# A nanobody against a betaproteobacterial polyamine aminopropyltransferase

A tryptophan on a surface loop, next to a glutamate, is the most distinctive residue of this site on a polyamine aminopropyltransferase from Betaproteobacteria. Strands bearing aromatic side chains lie to one side of it, and loops rich in polar and charged residues lie to the other. The binder is a nanobody of 126 residues. Every structure and effect reported here comes from computational prediction, and none is measured.

Target sequence: MKRALPEVNFSDFGEVRYLHLGTEWVQGSMKLDAPFEIELEYVQRMMAWLLFVDPAEVAKRHAMQLGLGAASLTKFCRKTLRMRTTAIELNPQVVAACRGWFKLPADDAKLRVVVADAQTEIRKPEWQGTVDALQVDLYDHEAAAPVLDSEDFYADCRRLLTEDGCMTVNLFGRSSSYERSVEKIAAAFGQEALWAFRPTREGNTIVLAQRSPSRPKRPALAERAQSIQTRWHLPAPKWLRVFKPIDR

Starting nanobody: QVQLVESGGGLVQPGGSLRLSCAASGSISRISIMGWYRQAPGKQRELVAHISFLGITRYADSVKGRFTISRDNAKNTVYLQMNSLKPEDTAVYYCNEGPALGRSADPDDDDGYDSWGQGTQVTVSS

Modelled complex:
Amino acid sequence: MKRALPEVNFSDFGEVRYLHLGTEWVQGSMKLDAPFEIELEYVQRMMAWLLFVDPAEVAKRHAMQLGLGAASLTKFCRKTLRMRTTAIELNPQVVAACRGWFKLPADDAKLRVVVADAQTEIRKPEWQGTVDALQVDLYDHEAAAPVLDSEDFYADCRRLLTEDGCMTVNLFGRSSSYERSVEKIAAAFGQEALWAFRPTREGNTIVLAQRSPSRPKRPALAERAQSIQTRWHLPAPKWLRVFKPIDR
Amino acid sequence: QVQLVESGGGLVQPGGSLRLSCAASGSISRISIMGWYRQAPGKQRELVAHISFLGITRYADSVKGRFTISRDNAKNTVYLQMNSLKPEDTAVYYCNEGPALGRSADPDDDDGYDSWGQGTQVTVSS
Repeated sequence: MKRALPEVNFSDFGEVRYLHLGTEWVQGSMKLDAPFEIELEYVQRMMAWLLFVDPAEVAKRHAMQLGLGAASLTKFCRKTLRMRTTAIELNPQVVAACRGWFKLPADDAKLRVVVADAQTEIRKPEWQGTVDALQVDLYDHEAAAPVLDSEDFYADCRRLLTEDGCMTVNLFGRSSSYERSVEKIAAAFGQEALWAFRPTREGNTIVLAQRSPSRPKRPALAERAQSIQTRWHLPAPKWLRVFKPIDR
Repeated sequence: QVQLVESGGGLVQPGGSLRLSCAASGSISRISIMGWYRQAPGKQRELVAHISFLGITRYADSVKGRFTISRDNAKNTVYLQMNSLKPEDTAVYYCNEGPALGRSADPDDDDGYDSWGQGTQVTVSS
């Protein structure tokens, strides 16, 4: 059964272009004078998996996005990090808007945008065990809930990951909704695999889940965060104040 | 840490008009939604109208065509022009501000990131 897909629009305010999906809610953004930088703080936090990867190995890895938004993560992973990048988006009008208005490059040997239902596409054999950085942004503001948020969905996500791979998930909202999503992620990945940010000012709460749990010591994380900032201009040192393992 | 000051309420005859204003000050999110909710005695607070920092609007079905929301971003002020007022519009009207990323249109979906004014009474005599 197909859902009715929202109308896709954009608006400019100051130096920033904003993506809308039929409502007053912002679904993504782009700096007009720096279209390959990540403008939104929560989207920057979706790059937290970099804390767990040797910077020299990043370009050799595979990033996958579930939900394209304004293509900020896709563009960053492909162009700034030079990674093999796959994006899965349900709405072909969002893909067209990203190419027409948000500077998403055409597909090439290292970039593939797939129009598909993420739940179905991620079960295909070709993806299993191939994703080093899985980034899930499927929140539906009208429903106040993630579109895909079952334990089975998160188990499918885990099977996509390489041994060293991580998932980051954009969550929102009220503490009970957040806690239920975290419980489902923990059931799929194991409690010891989970890290979370404190919410942004806007309420976005990014959770990271590792295929193989690790807890690097704080000095190692600080050194890594500084390298991320120097190399790729992300505010990773600031993340360390608000990004911690989820302890029981 | 956002303060919201409403003005413009009062008593009006059915069919009349009122214009509400709400000035915001403090730590306002750059990507904010401002708007109006109302609460009649014994009823739940309900959305009247929202407007985003981009000028994108949402109206309750009960007010479409009669009410117009507008926004002056330079002054951080939102206005509600209420025309063709009915006795059913009698309520306390509350100004609201919150981020455009972290909430739904449903007033019961409170994620704790909104600010609220003290309210201004609108009374439509019947």

Numbering is sequential along each chain and follows no antibody scheme. In the starting model, the target's tryptophan, Trp25, meets the nanobody's Ile33 and Arg103, while the adjacent Glu24 forms a hydrogen bond with the nanobody's His50 and a salt bridge with its Arg58. Each step mutates the best design so far and is compared with it.

## The CDR2 loop

The first step is Phe53Leu. The original phenylalanine packs against the target's Phe13, Tyr18 and Val26. Predicted affinity is essentially unchanged, and the starting design stays. Leucine retains only the Phe13 contact, and the neighbouring binder residue Leu54 loses touch with the target's His20. A smaller hydrophobic side chain apparently suffices here.

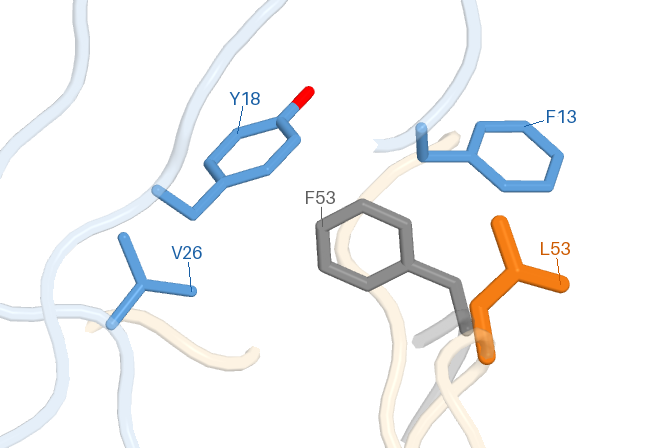
Phe53Leu, with the old side chain in gray, the new one in orange and the target's Phe13, Tyr18 and Val26 in blue. Dashes in these pictures mark polar contacts in a single prediction; the description keeps to bonds found in a majority of the models.

Ile56Arg replaces an isoleucine that rests on the target's His20 and Glu24. The predicted effect is neutral, so the mutation is not kept. Arginine preserves that packing and adds hydrogen bonds to the target's Asn9 and His20. Such bonds may only repay the cost of taking polar groups out of water.

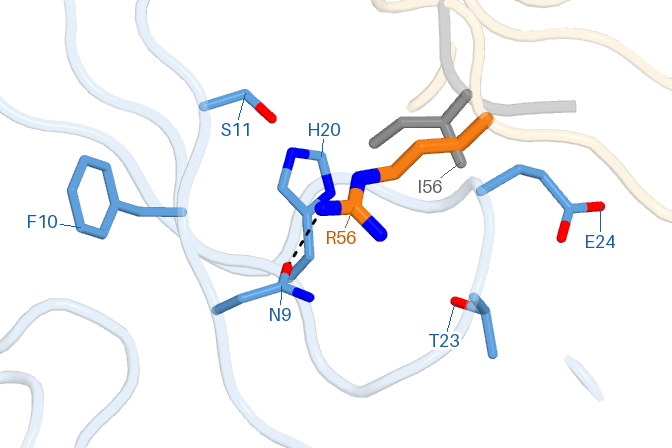
Ile56Arg near the target's Asn9, His20 and Glu24.

## CDR3 and its neighbouring loops

Pro99Lys and Gly102Phe come together in CDR3. The proline packs against the target's Glu202, and the glycine forms a backbone-to-backbone hydrogen bond with the same residue. This variant underperforms badly in silico and is dropped. The model cannot place it reliably, so its contacts are unknown. Proline restricts a backbone and glycine permits tight turns, so either replacement could disturb the loop.

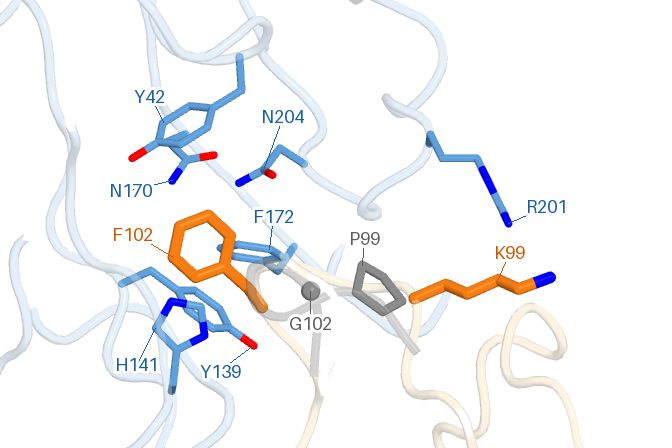
Pro99Lys and Gly102Phe laid onto the earlier pose, near the target's Tyr42, Tyr139, His141 and Phe172.

The next step pairs Ser27Asn in CDR1 with Arg103Gln in CDR3. The serine's backbone hydrogen-bonds to the target's Arg201, and the binder's arginine lies against Trp25. Predicted affinity falls sharply, and neither mutation is retained. No dependable binding geometry emerges. Glutamine lacks the reach and positive charge that suit an aromatic ring among acidic residues, although this pair cannot show which mutation is responsible.

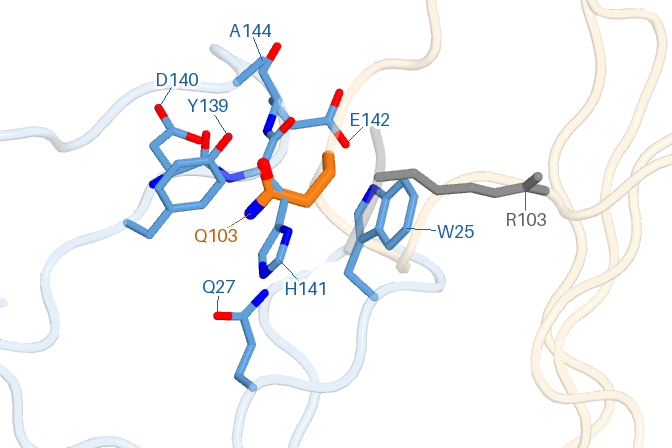
Arg103Gln laid onto the earlier pose, near the target's Trp25, Asp140 and Glu142.

Arg103Lys changes only the residue lying against the target's Trp25. By the model, the variant is less likely to bind, and arginine stays. The placement of the lysine variant is uncertain. Since lysine keeps the charge, the result suggests a need for arginine's flat guanidinium group, which can stack on a ring and donate hydrogen bonds in several directions.

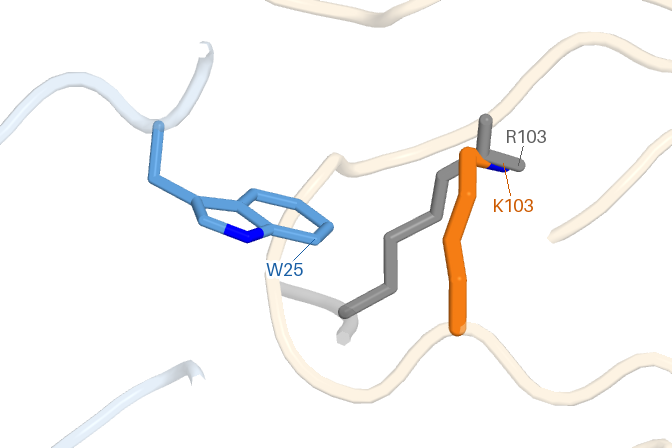
Arg103Lys laid onto the earlier pose, beside the target's Trp25.

Leu54Arg is then combined with Arg103Lys. The leucine sits among the target's Ser11, Phe13, Tyr18 and His20, while the binder's Arg103 meets Trp25. The predicted effect is strongly negative, and the pair is discarded. There is no trustworthy pose to inspect. The loss exceeds that of Arg103Lys alone, which suggests that a charge at position 54 adds a cost in this largely aromatic patch.

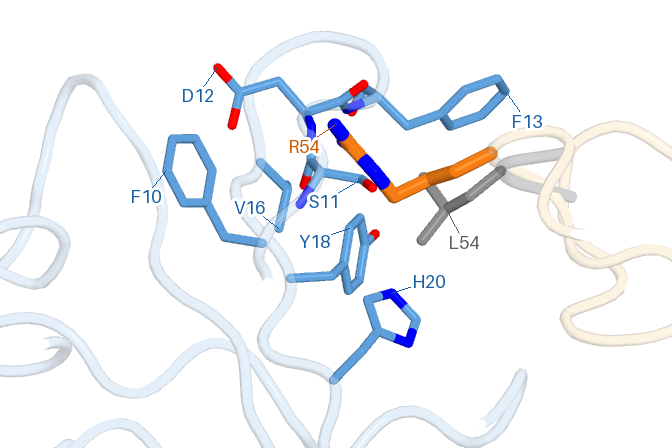
Leu54Arg laid onto the earlier pose, among the target's Ser11, Phe13, Tyr18 and His20.

Leu54Pro and Leu101Ser replace leucines in different loops. Leu54 covers that same patch, while Leu101 packs against the target's Val26, Leu40, Tyr42 and Glu202 and hydrogen-bonds through its backbone to His141. The variant is far less likely to bind, by the model, and is set aside. Its position on the target is unresolved. Proline could distort CDR2 and serine could leave a greasy pocket unfilled, but the effects cannot be separated.

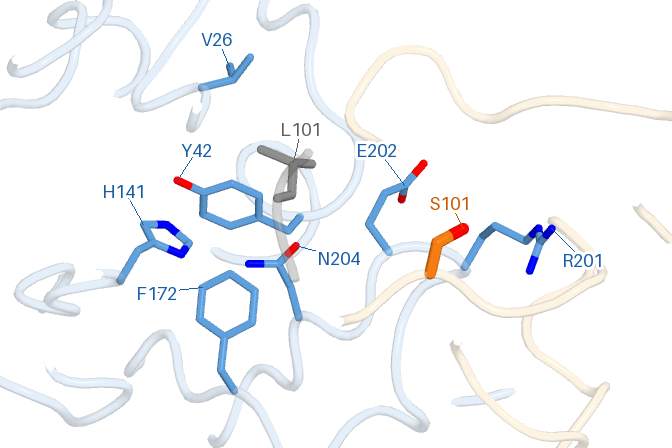
Leu101Ser laid onto the earlier pose, near the target's Val26, Tyr42, His141 and Glu202.

## Aromatic positions in CDR2 and CDR3

Phe53Tyr adds a hydroxyl to the ring that contacts the target's Phe13, Tyr18 and Val26. Predicted affinity falls, so phenylalanine remains. The model offers no firm arrangement for this variant. Given that leucine is tolerated, the hydroxyl may be too polar or take up too much room.

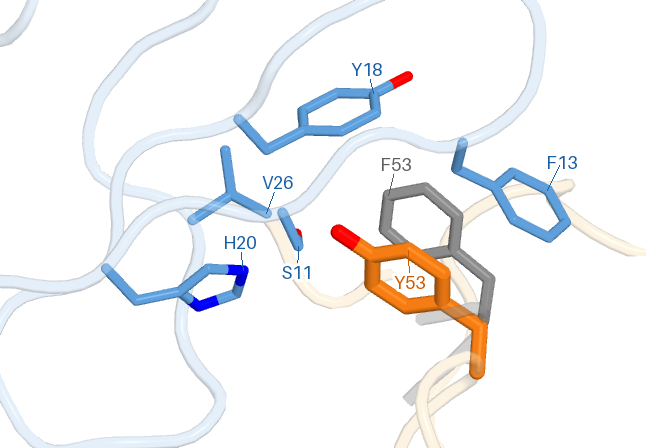
Phe53Tyr near the target's Phe13, Tyr18 and Val26.

Tyr113Ser removes a CDR3 ring that lies on the target's Pro199 and Gly203. The variant performs about as well in silico as the best design so far, which it does not replace. Serine makes no consistent contact with the target, so the tyrosine's packing seems to contribute little net benefit in this design.

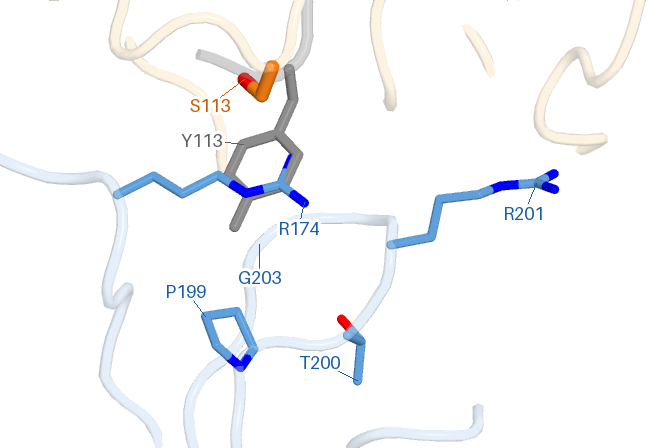
Tyr113Ser near the target's Arg174, Pro199 and Gly203.

Phe53Lys arrives with Ser104Val. The phenylalanine contacts the target's Phe13, Tyr18 and Val26, whereas the serine only grazes Trp25, His141 and Ala144. A large drop in predicted affinity follows, and both mutations are dropped. The complex is too uncertain to yield contacts. A charged lysine in a hydrophobic spot is a plausible cause, consistent with the other substitutions at 53, though valine may contribute.

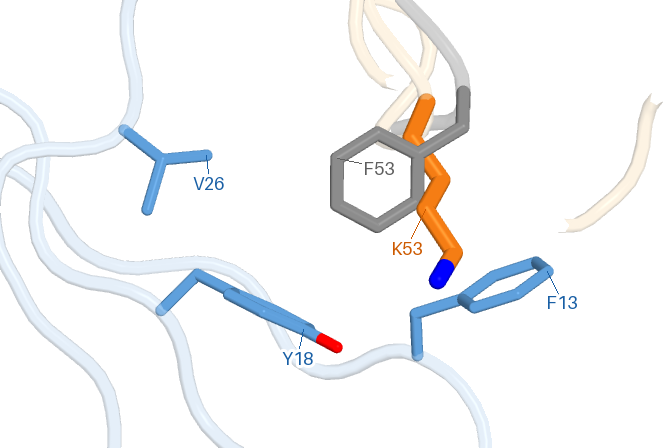
Phe53Lys laid onto the earlier pose, near the target's Phe13, Tyr18 and Val26.

## The CDR1 loop

Ser29Phe puts a large ring in place of a serine that just brushes the target's Glu202. The predicted effect is strongly negative, and serine stays. No reliable pose results, and the slight original contact does not explain the loss. The ring may crowd the interface or reshape CDR1.

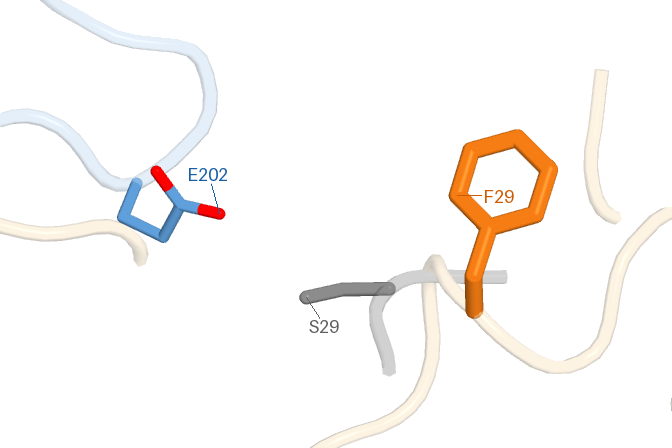
Ser29Phe laid onto the earlier pose, beside the target's Glu202.

Ile31Leu moves the branch point of a side chain that packs against the target's Tyr18. The variant outperforms the starting design in silico and becomes the best design so far. Leucine still meets Tyr18, and over in CDR3 the backbone of Arg103 gains a hydrogen bond to the target's Tyr139. The altered shape may let the whole nanobody settle differently, since the local contact alone does not account for the gain.

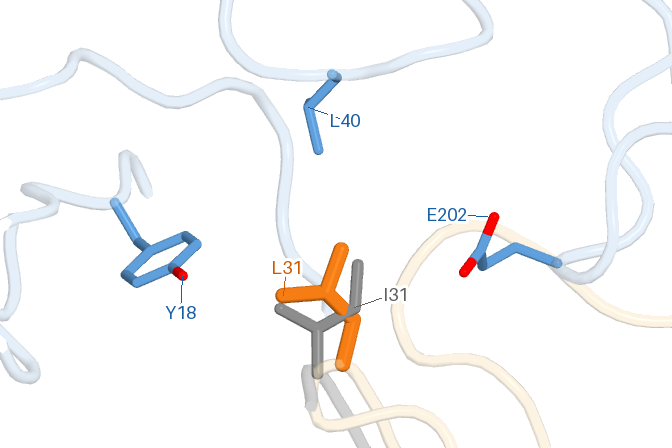
Ile31Leu near the target's Tyr18, Leu40 and Glu202.

## The middle of CDR3

With Leu31 in place, the next mutation is Arg103Tyr. The arginine packs against the target's Trp25 and now has its backbone bond to Tyr139. Predicted affinity falls steeply, and arginine is kept. Tyrosine still contacts Trp25, but the Tyr139 bond disappears. Together with the lysine result, this suggests that neither a ring nor a charge alone replaces arginine's combination of charge, flatness and reach.

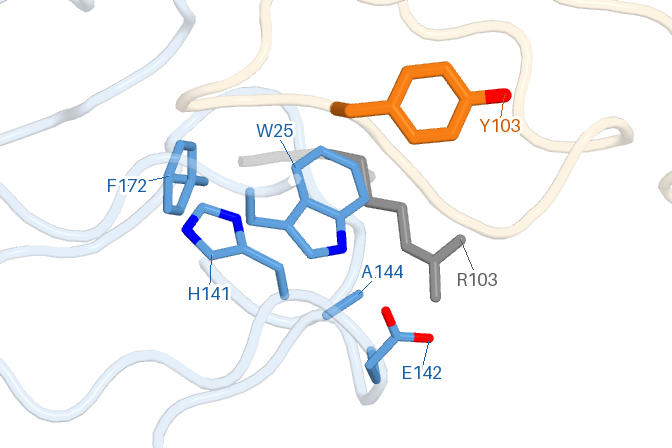
Arg103Tyr near the target's Trp25, His141 and Glu142.

Leu101Tyr enlarges the residue that nestles among the target's Val26, Leu40, Tyr42 and Glu202 and bonds through its backbone to His141. The variant underperforms in silico and is not carried forward. Tyrosine reaches the target's Asn204 and hydrogen-bonds to Glu202, but gives up Val26 and the His141 bond.

The rest of the loop also changes. The binder's Arg103 switches its backbone bond from Tyr139 to His141 and touches Phe172, while the binder's Ala105 meets Trp25. The pocket probably fits leucine better, with the new contacts failing to compensate for the rearrangement.

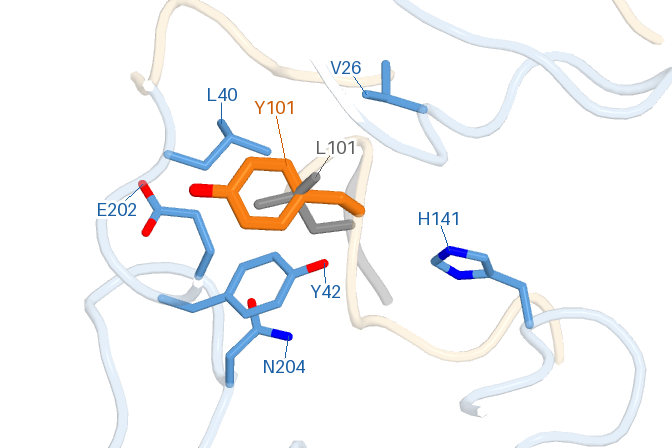
Leu101Tyr among the target's Val26, Leu40, Tyr42, Glu202 and Asn204.

## The flanks of the interface

Ser52Leu is paired with Tyr113Phe. The serine lightly touches the target's Glu24, and in the best design so far the tyrosine lies on Phe172, Gly173, Pro199, Glu202 and Gly203. By the model, binding becomes much less likely, so the pair is dropped. No convincing pose is found. Leucine might crowd the polar contacts around Glu24, but this step does not isolate either mutation.

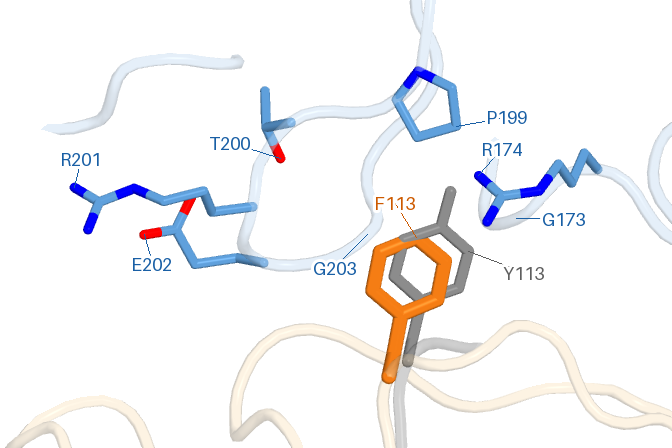
Tyr113Phe near the target's Gly173, Pro199, Glu202 and Gly203.

Ser27Asn and Tyr113Phe are then tried together. The serine now makes only glancing contact with the target's Arg201, and the tyrosine lies on the surface just described. Predicted affinity rises, and both mutations join the best design so far. Asparagine also barely reaches Arg201, while phenylalanine packs against the target's Pro199, Arg201 and Gly203.

Elsewhere, the binder's Asp111 gains hydrogen bonds to the backbone of the target's Arg174 and Ser175. The binder's Arg30 loses its hydrogen bond to Tyr18 and its salt bridge to Glu39. Better seating of CDR3 may explain the gain, but neither mutation can take sole credit. Their success here points toward Arg103Gln and Ser52Leu as the likelier problems in the earlier pairs.

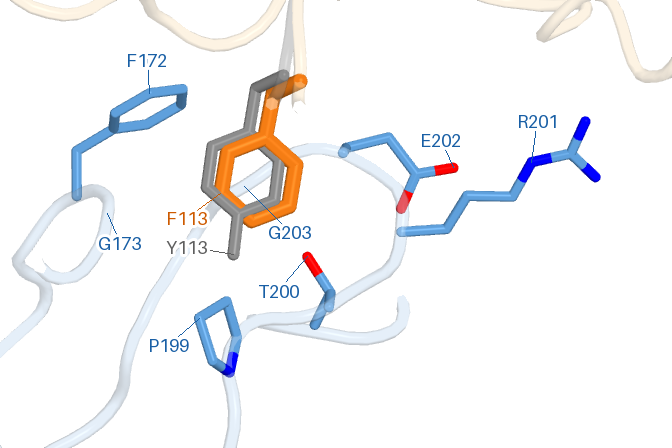
Tyr113Phe near the target's Phe172, Pro199, Arg201 and Gly203.

Leu54Phe replaces the leucine among the target's Ser11, Phe13, Tyr18 and His20. The predicted effect is positive, and the mutation is kept. The new ring packs against Ser11, Tyr18 and His20 but leaves Phe13, where the binder's Arg30 now packs and hydrogen-bonds to the backbone. The binder's Leu31 gains contact with Val26, while its Phe53 releases Tyr18 and Val26. A flat, nonpolar side chain probably suits this aromatic patch, with its neighbours redistributing around it.

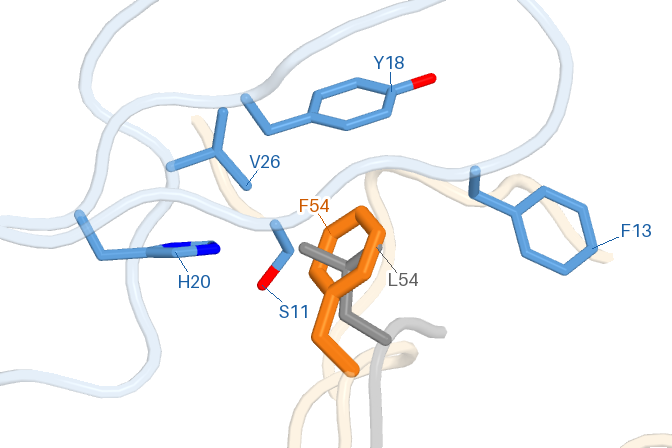
Leu54Phe among the target's Ser11, Phe13, Tyr18 and His20.

## The whole interface

The best design overall carries Ser27Asn, Ile31Leu, Leu54Phe and Tyr113Phe. It far outperforms the starting nanobody in silico, and the model is confident in its interface.

Final nanobody: QVQLVESGGGLVQPGGSLRLSCAASGNISRLSIMGWYRQAPGKQRELVAHISFFGITRYADSVKGRFTISRDNAKNTVYLQMNSLKPEDTAVYYCNEGPALGRSADPDDDDGFDSWGQGTQVTVSS

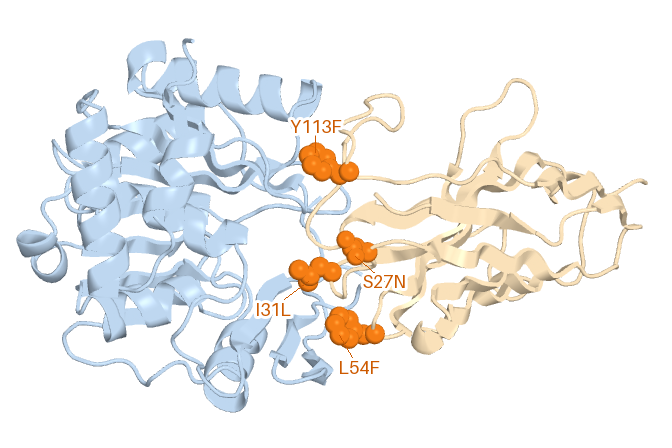
The final complex, with the target in pale blue, the nanobody in pale orange and the side chains that differ from the start as orange spheres.

The predictions favor nonpolar side chains against the target's Phe13, Tyr18, His20 and Val26. That means leucine at binder position 31, phenylalanine at 54, and phenylalanine or leucine at 53, though leucine there is tested only in the starting design. In CDR3, they favor Leu101 in the pocket formed by the target's Val26, Leu40 and Tyr42. They also favor Arg103, which in the final model lies against the target's Trp25 and hydrogen-bonds with Tyr139, His141 and Glu142.

The binder's His50 and Arg58 supply polar partners for the target's Glu24, and its Asp111 bonds to Arg174 and Ser175, although none of these is mutated. Positions 56 and 113 appear more tolerant, and Phe113 is favored in company with Asn27.

The predictions argue against lysine or tyrosine at 103, tyrosine at 53 or 101, and phenylalanine at 29. Less certainly, because the evidence comes from paired mutations, they disfavor charge at 53 or 54, proline at 54, serine at 101, bulk at 52, and replacing Pro99 and Gly102 together. Overall, the model prefers close hydrophobic fit around a preserved CDR3 arginine, and an added hydrogen bond is no guarantee of higher predicted affinity.